Mutations in a minibinder designed against DsbA

The starting design was an 83-residue minibinder of helices and strands that had no well-defined position on its target, the thiol:disulfide interchange protein DsbA. All structures and binding outcomes described here were computed, and none was measured in an assay.

Target sequence: MKSLLRSTVLLAVATGIAASPVQAGAATTHQPSREGSQSVRVDQLKPVRESARTEAVEFFWYDCGHSQQLEQPLQAWAEKHRSDVNLRRVPAIWPGSPEERTQRGHARLYYTLERLGLVERLQTSAFRAVHTDDKDLTAEDATTDWAVRQGVDERTFRDAYRSADVRRAVDDAAAMFVQNKINELPTVIVQGEERTTPTRAGGVSAMPDALDRLVEQDQQRHPRG

Starting binder sequence: MKEVRIKSEEDIERAVDEIMEYLRANQDEEDLLQFLVEVRSKKSIQEFGVIELVLAMLKRVKGDREKVREALAEWFRRLLNAD

Co-folded model of the target and the binder:
Amino acid sequence: MKSLLRSTVLLAVATGIAASPVQAGAATTHQPSREGSQSVRVDQLKPVRESARTEAVEFFWYDCGHSQQLEQPLQAWAEKHRSDVNLRRVPAIWPGSPEERTQRGHARLYYTLERLGLVERLQTSAFRAVHTDDKDLTAEDATTDWAVRQGVDERTFRDAYRSADVRRAVDDAAAMFVQNKINELPTVIVQGEERTTPTRAGGVSAMPDALDRLVEQDQQRHPRG
Amino acid sequence: MKEVRIKSEEDIERAVDEIMEYLRANQDEEDLLQFLVEVRSKKSIQEFGVIELVLAMLKRVKGDREKVREALAEWFRRLLNAD
């Protein structure tokens, strides 16, 4: 292990305290719209009566190796928990960072897949295309060509890709990244409160067990009901 | 572990040099994860997401470390001048 500890302390300033994007409205379609207004109501610790399932939100990036390593275990975990956990994904966007444009392009791909109901089928393949195969999936034509090779209708994909809803979701993701103070990828947050990350869990492979503990803790504090 | 505050161009250059040296020493993703776990347990680093960003930038510029160094410096300048 190298002596990086002497040299890394300042990064807290670099990753989200000073770079606050103006908030974008929440247009993510598969949860109640409470993300942009958690501080408006003081009920954030009370269970949502209409939902029997605990919400887990993964912040990920298609070009993040640790995010890729987590994807299949996370899908298996979510399948194991389909009766009591709702898994939502938010693509990471660091506003102002050198990779912001790339991350926005990857986020647009993600929300297109989400809008089309294709995340469970294609998420692992999207990680492979971007991170393993180093494909540039930030432009419409290249991304559409990839989606067509995955069996997606071209017109259907382009319509979703160009939609105002996807554009809004991308802006919302950037705001959520800053609001939730994401400083490591992947990060999975349970009910907007407790979180796990590779460093908190002691490795990516330990994250599903960590999630089990966080879900159990949340359900004890906020009984379903 | 000593916190380094960025208040000037000289601080920016020093911070960028330290990040690039860290990544030079820890190129294997598994070694990187083990290192980050050790650092987290000592609570000496608060923000690790920059490493994933730098790895992605290195890939996009085919290992041209000077381009990554320049992009990091520009980013830190924007953060230094941000509201």
């Amino acid at each position: 292990m190298k002596s990086l500890l002497r040299s890394t302390v300042l990064l807290a300033v670099a990753t989200g305290i000073a770079a606050s994007p103006v908030q974008a409205g929440a247009a993510t379609t598969h949860q109640p719209s409470r993300e942009g207004s958690q501080s408006v109501r003081v009920d954030q610790l009370k269970p949502v009566r209409e939902s029997a399932r605990t919400e887990a939100v993964e912040f990920f990036w298609y070009d993040c190796g640790h995010s890729q390593q987590l994807e299949q275990p996370l899908q298996a975990w979510a399948e194991k928990h389909r009766s009591d956990v709702n898994l939502r994904r938010v693509p990471a966007i660091w506003p102002g960072s050198p990779e912001e444009r790339t991350q926005r392009g990857h986020a647009r791909l993600y929300y297109t897949l989400e809008r089309l109901g294709l995340v469970e089928r294609l998420q692992t393949s999207a990680f492979r295309a971007v991170h393993t195969d180093d494909k540039d999936l930030t432009a419409e034509d290249a991304t559409t060509d990839w989606a067509v090779r995955q069996g997606v209708d071209e017109r259907t994909f382009r319509d979703a890709y160009r939609s105002a809803d996807v554009r809004r979701a991308v802006d919302d993701a950037a705001a959520m990244f800053v609001q939730n103070k994401i400083n490591e990828l992947p990060t999975v947050i349970v009910q907007g409160e407790e979180r796990t990350t590779p460093t908190r869990a002691g490795g990516v492979s330990a994250m599903p067990d960590a999630l089990d503990r966080l879900v159990e803790q949340d359900q004890q504090r906020h009984p379903r009901g | 572990m000593k916190e380094v505050r960025i208040k000037s161009e000289e601080d920016i250059e020093r911070a960028v040099d330290e990040i690039m040296e860290y990544l030079r020493a820890n190129q294997d993703e598994e070694d990187l994860l083990q290192f980050l776990v050790e650092v987290r347990s000592k609570k000496s680093i608060q923000e690790f997401g920059v490493i994933e960003l730098v790895l992605a930038m290195l890939k996009r510029v085919k290992g041209d470390r000077e381009k990554v160094r320049e992009a990091l410096a520009e980013w830190f300048r924007r953060l230094l001048n941000a509201d």

Each mutant was made from the best design up to that point, called the parent sequence, and was compared with it.

Asn26Ala/Glu52Val was expected to weaken binding. It replaced polar side chains in the binder's first and second helices with nonpolar ones. Neither design could be placed reliably on DsbA, so contacts offered no explanation, and the parent sequence was kept.

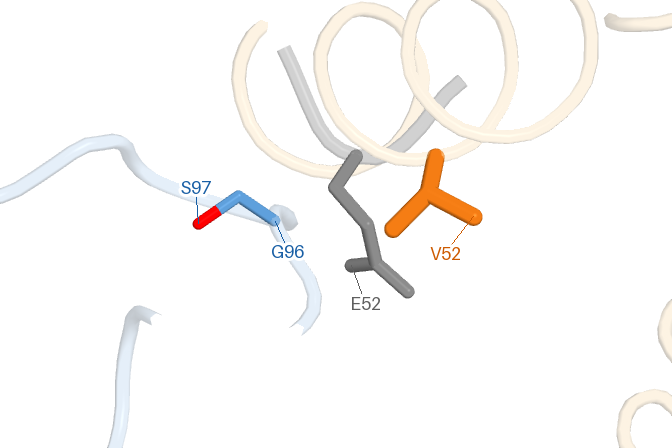
Glu52Val near target Gly96 and Ser97, with the old side chain in gray, the new one in orange and target residues in blue. Each close-up shows one of several predicted models, with close polar atoms joined by dashes; the text counts only contacts that most of the models share.

Versus the parent sequence, Ala15Ile/Met57Trp was predicted to bind worse. Both mutations added hydrophobic bulk, again in the first and second helices, but the binder still found no definite site, and the pair was dropped.

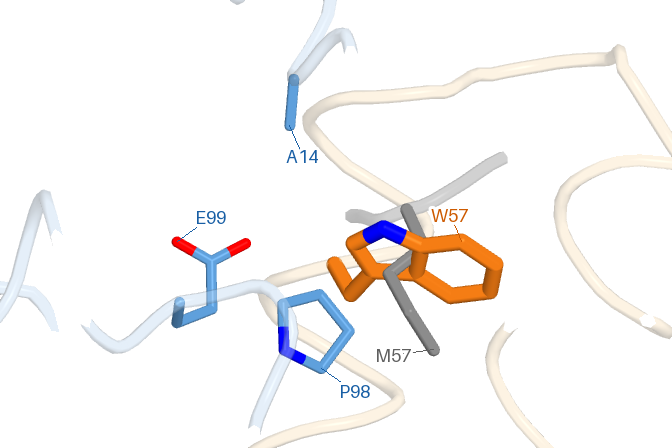
Met57Trp with target Ala14, Pro98 and Glu99.

For Ile19Met/Arg40Met, predicted binding was lower. Methionine replaced a branched side chain in the first helix and a positive one in the second strand. The placement remained too uncertain to suggest a cause, and neither was retained.

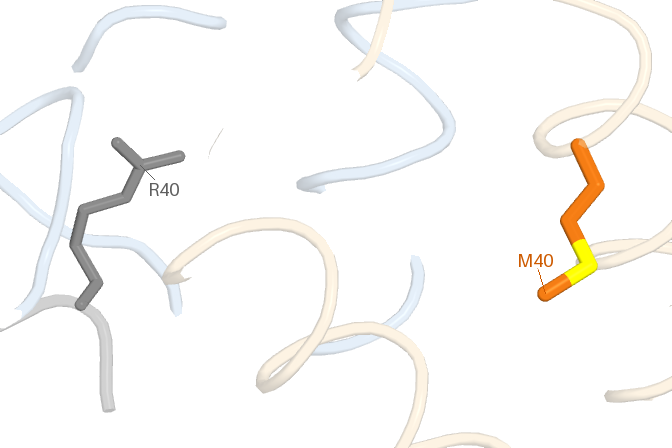
Arg40Met, with no target residue near enough to be drawn.

The Lys59Asp/Arg60Tyr change decreased the binder's computed affinity and was discarded. It removed two adjacent positive charges from the second helix and added a negative one, although without a dependable pose the loss could not be traced to any contact.

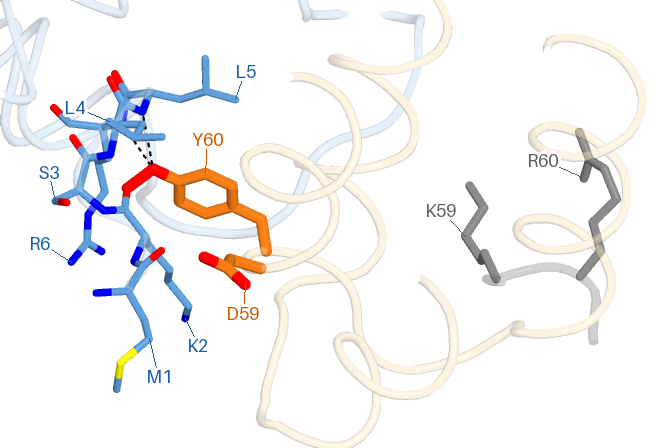
Lys59Asp/Arg60Tyr with target residues Met1 through Arg6.

With Phe48Met/Glu52Gln, the binder was predicted to hold the target far more tightly, and a well-defined pose emerged. Binder Met48, in the third strand, lay against target Glu184 and Thr199, while Gln52, in the second helix, hydrogen-bonded to the backbone of target Leu185. Flexible methionine may have fitted where a rigid ring did not, and glutamine can donate a hydrogen bond, unlike glutamate or the valine tried earlier. Their contributions could not be separated, and both entered the parent sequence.

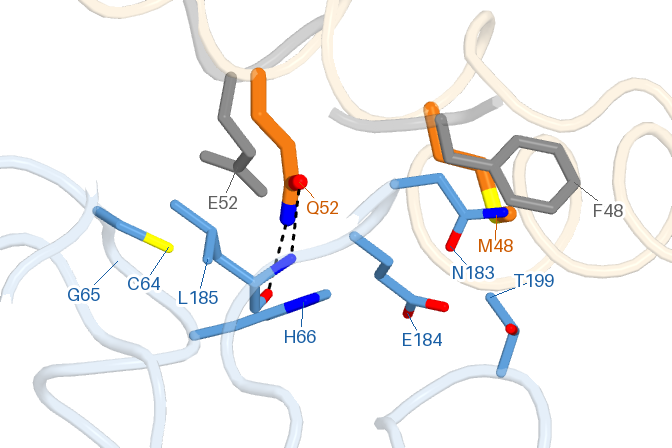
Phe48Met/Glu52Gln with target Cys64 to His66, Asn183 to Leu185, and Thr199.

Glu18Val/Val37Thr was expected to leave binding about as it was. In the first helix, valine gave up the glancing contact of binder Glu18 with target Met1 and Lys2. In the second strand, threonine only grazed target Thr199, against which Val37 had rested, and binder Met48 also left Thr199 as the pose shifted. These contacts appeared to matter little, and the parent sequence stood.

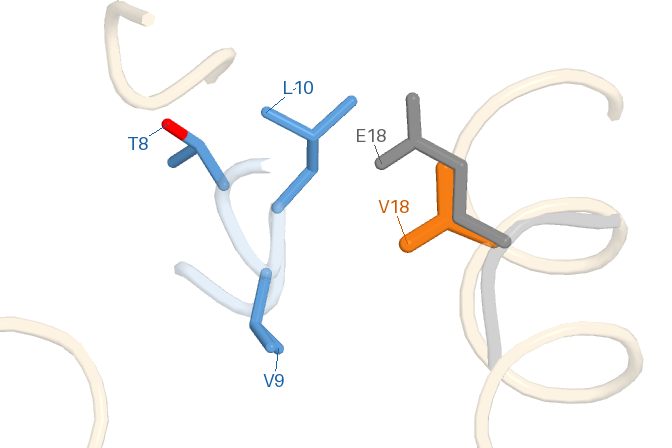
Glu18Val with target Thr8, Val9 and Leu10.

Compared with the parent sequence, Ile19Thr/Phe76Asp was predicted to bind far worse and was rejected. Binder Ile19, in the first helix, had touched target Leu5, and Phe76, in the third, had touched target Thr8. The mutant no longer had a reliable pose. Polar or charged groups at these hydrophobic positions may have spoiled those contacts or the packing of the binder's own helices.

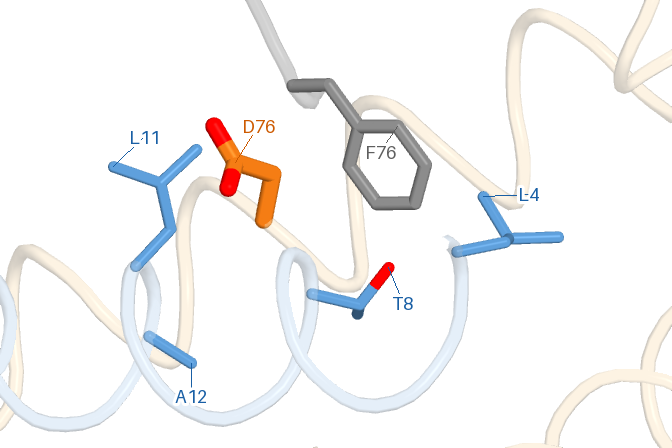
Phe76Asp with target Leu4, Thr8, Leu11 and Ala12.

For Asp31Leu/Lys42Glu, modelled binding was much higher, and this mutant became the parent sequence. Neither loop position made a lasting target contact before or after, so the benefit seemed indirect. The binder shifted, and its Leu33 left target Pro198, Thr199 and Gly203. In exchange, binder Glu29 gained a hydrogen bond to the backbone of target Gly65, Glu30 met target Gln69, and Gln34 met target Glu184. Altered loop shape or charge distribution may have favored this arrangement, but neither mutation could be credited alone.

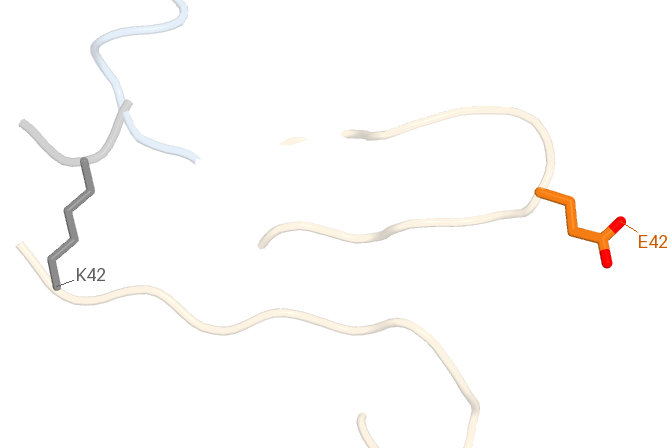
Lys42Glu, with no target residue within drawing distance.

The Glu47Phe/Gln52Asn change did not appreciably alter predicted affinity and was not kept. In the third strand, binder Phe47 leaned on target Asn183, which glutamate had only brushed. Binder Gln52 had by then settled against target Cys64 and His66, with a hydrogen bond to the Gly65 backbone, and the shorter asparagine kept only the Cys64 contact. The pose moved, and binder Glu29 lost its backbone hydrogen bond to target His66. The gain and the losses may have offset each other.

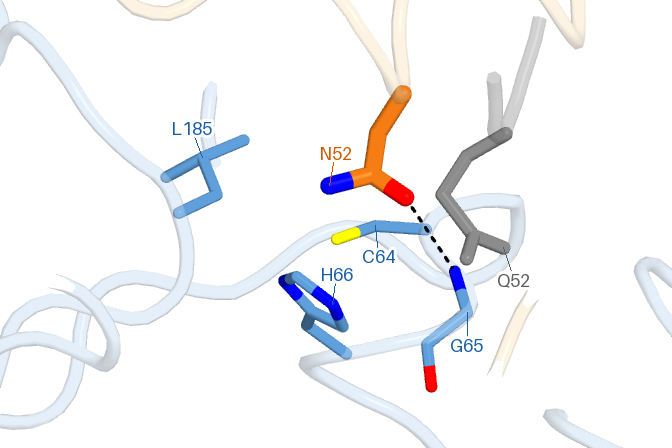
Gln52Asn with target Cys64, Gly65, His66 and Leu185.

Carrying Arg5Glu/Glu30Gly, the binder was predicted to bind much like the parent sequence, which stayed in place. Reversing the charge in the first strand removed a faint contact with target Met1, and glycine in the loop removed the packing of binder Glu30 against target Gln69. Both contacts appeared dispensable.

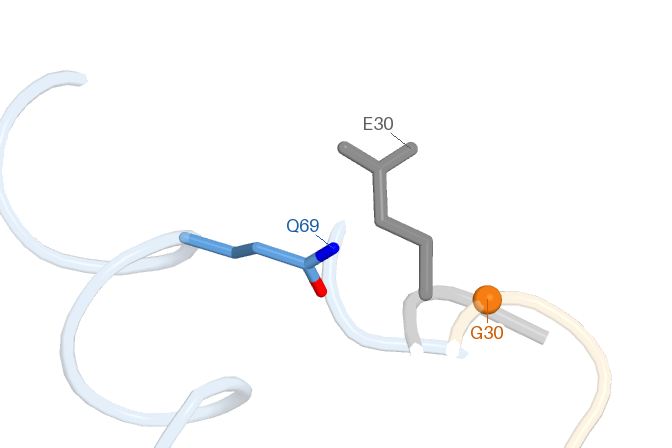
Glu30Gly with target Gln69.

Met48Arg/Trp75Glu was expected to weaken binding greatly. In the parent sequence, binder Met48 rested on target Trp94, and Trp75, in the third helix, covered target Trp94, Ser97 and Pro98. Tryptophan and proline rings offer nonpolar surfaces that probably suited the original side chains better than charged ones. The mutant had no definite position on the target and was discarded, with each mutation's share of the loss unknown.

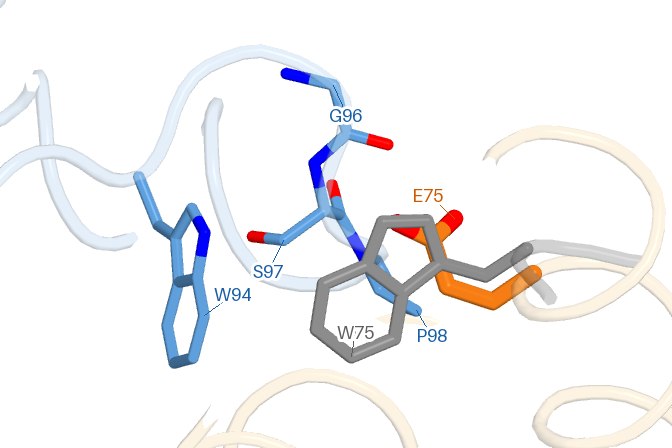
Trp75Glu with target Trp94, Gly96, Ser97 and Pro98.

Relative to the parent sequence, Glu29His/Ala56Tyr was computed to bind far worse and was dropped. The binder's loop residue Glu29 had hydrogen-bonded with target Gly65, His66 and His131, whereas histidine made no persistent contact. In the second helix, Ala56 had touched target Trp61, and tyrosine also reached Asp63 and Cys64. The shifted binder gained contacts with target Asn183 and Leu185 through Leu36 and Gln52, but lost packing at target Gln69 and Glu184 and the backbone hydrogen bond between its Gly49 and target Asn183. The large ring may have pushed the binder out of place, compounding the loss at position 29.

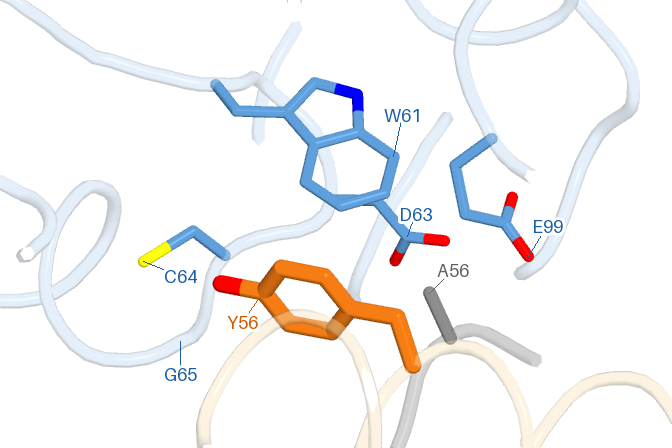
Ala56Tyr with target Trp61, Asp63, Cys64, Gly65 and Glu99.

For Leu36Glu/Glu38Gly, predicted binding to DsbA was lower, so the parent sequence was retained. Of these second-strand residues, only Leu36 had reached the target, lightly at Asn183, and neither replacement did. The pose nevertheless moved, separating binder Glu29, Glu30 and Gln34 from target Gly65, Gln69 and Glu184, respectively. Glycine generally favors strands poorly, and together with the loss of a leucine it may have loosened the structure supporting the interface.

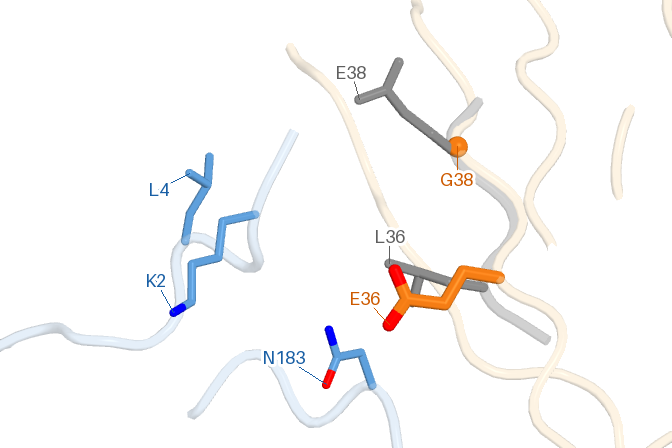
Leu36Glu/Glu38Gly with target Lys2, Leu4 and Asn183.

Within the binder's third strand, the Ile45Phe/Glu47Ile change decreased modelled affinity and was not adopted. Position 45 stayed clear of the target, while Ile47 lay against target Trp94 instead of skimming Asn183. In the altered pose, binder Met48 gained a backbone hydrogen bond with target Asn183 and contact with Glu184, and binder Ala56 reached target Glu99. However, the binder's loop lost its hydrogen bonds to target Gly65 and His66 and its contact with Gln69, which may have outweighed these gains.

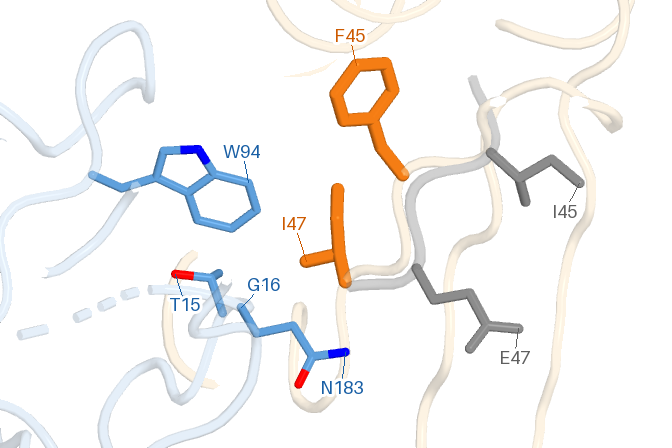
Ile45Phe/Glu47Ile with target Thr15, Gly16, Trp94 and Asn183.

With Glu30Pro/Gly49Val, the binder was predicted to bind more tightly, and both mutations were carried forward. In the third strand, Val49 preserved glycine's backbone hydrogen bond with target Asn183 and added packing against Glu184. In the loop, Pro30 gave up the contact with target Gln69. As the pose adjusted, binder Leu31 took over from Glu29, lying against target Gly65 and hydrogen-bonding through its backbone to His66, while binder Gln34 traded contact with target Glu184 for a hydrogen bond to Thr199. Valine suits strands and proline restricts loops, so either may have helped by steadying the bound shape.

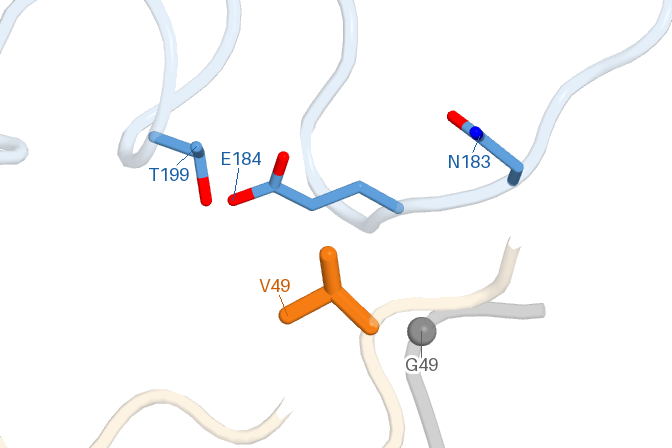
Gly49Val with target Asn183, Glu184 and Thr199.

Gln34Glu/Asp83Arg was expected to leave binding essentially unchanged and was not retained. The pose shifted, and binder Glu34, in the second strand, still touched target Thr199 but lost the hydrogen bond and brought a negative charge near target Glu184. The binder's terminal position 83 made no stable contact with either side chain. Any cost at position 34 was apparently small or compensated.

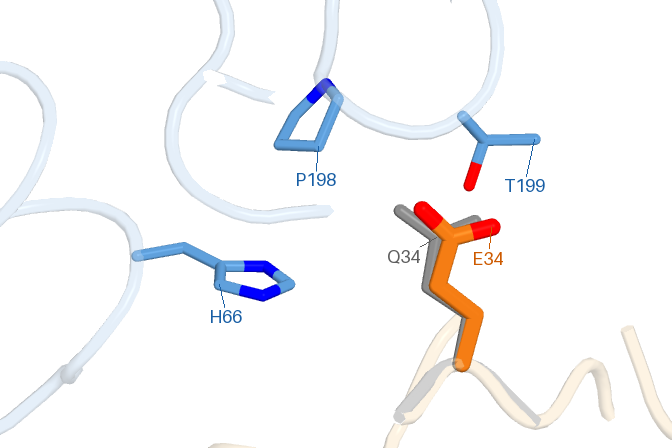
Gln34Glu with target His66, Pro198 and Thr199.

Versus the parent sequence, Gln34Glu/Ile51Phe was predicted to bind about equally well. Here binder Glu34 hydrogen-bonded to target His66 instead of Thr199 and lay against both, still near the like charge of Glu184. Position 51, in the second helix, remained off the interface, and binder Val49 gained contact with target Thr199. Position 34 thus seemed to tolerate either an amide or an acid, and the parent sequence was kept.

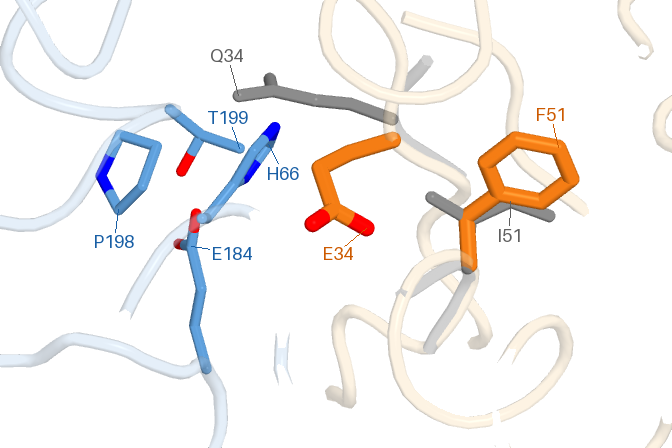
Gln34Glu/Ile51Phe with target His66, Glu184, Pro198 and Thr199.

For Glu47Met/Arg60Tyr, computed binding was much lower, and the mutant, which could no longer be placed reliably, was rejected. Binder Arg60, in the second helix, had formed salt bridges with target Asp63 and Glu99 and lain against Glu99 and Thr102. Neutral tyrosine could not replace that charge pairing. Binder Glu47 had bonded to target Asn183 through its backbone, which methionine could in principle also do, so losing the arginine was the likelier cause, although it was not tested alone.

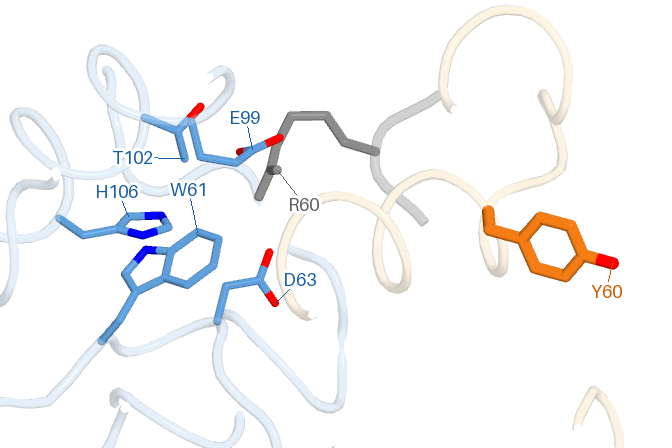
Arg60Tyr with target Trp61, Asp63, Glu99, Thr102 and His106.

The best design overall carried Glu30Pro/Asp31Leu/Lys42Glu/Phe48Met/Gly49Val/Glu52Gln. It was predicted to bind far better than the starting design, and its interface was modelled with confidence.

Final binder sequence: MKEVRIKSEEDIERAVDEIMEYLRANQDEPLLLQFLVEVRSEKSIQEMVVIQLVLAMLKRVKGDREKVREALAEWFRRLLNAD

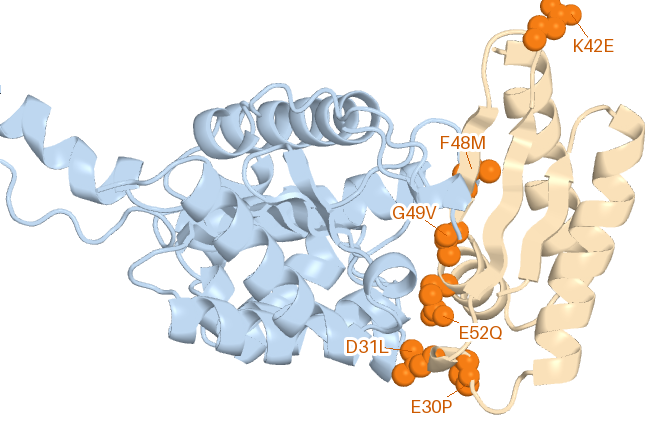
The final complex, with the target in pale blue, the binder in pale orange and side chains that differ from the start as orange spheres.

Taken together, the predictions favored a binder that covered the target's Trp94 and Pro98 loop with nonpolar side chains and met the nearby acids with positive charge. Binder Met48, Leu53 and Trp75 surrounded target Trp94, while Met57, Ala71 and Trp75 covered target Pro98, and Arg78 hydrogen-bonded to the backbone of target Gly96. Binder Arg60 paired with target Asp63 and Glu99, and binder Lys59 paired with target Asp63 and Asp134 while bonding to the backbones of Val130 and His131.

Elsewhere, the predictions favored close fit and backbone hydrogen bonds. Binder Glu47 and Val49 bonded through their backbones to target Asn183, with the valine adding packing, and the binder's Pro30 and Leu31 loop presented its backbone to target His66. A neutral amide suited binder position 52, beside target Cys64, and a small alanine suited position 56, beside target Trp61, whereas position 34 accepted glutamine or glutamate. Although each was tested only as part of a pair, the changes that the predictions disfavored were charges at binder positions 48 and 75, loss of Arg60, a bulky ring at 56, polar replacements for the hydrophobic residues at 19, 36 and 76, and mutations that drew the binder's loop away from target Gly65 and His66.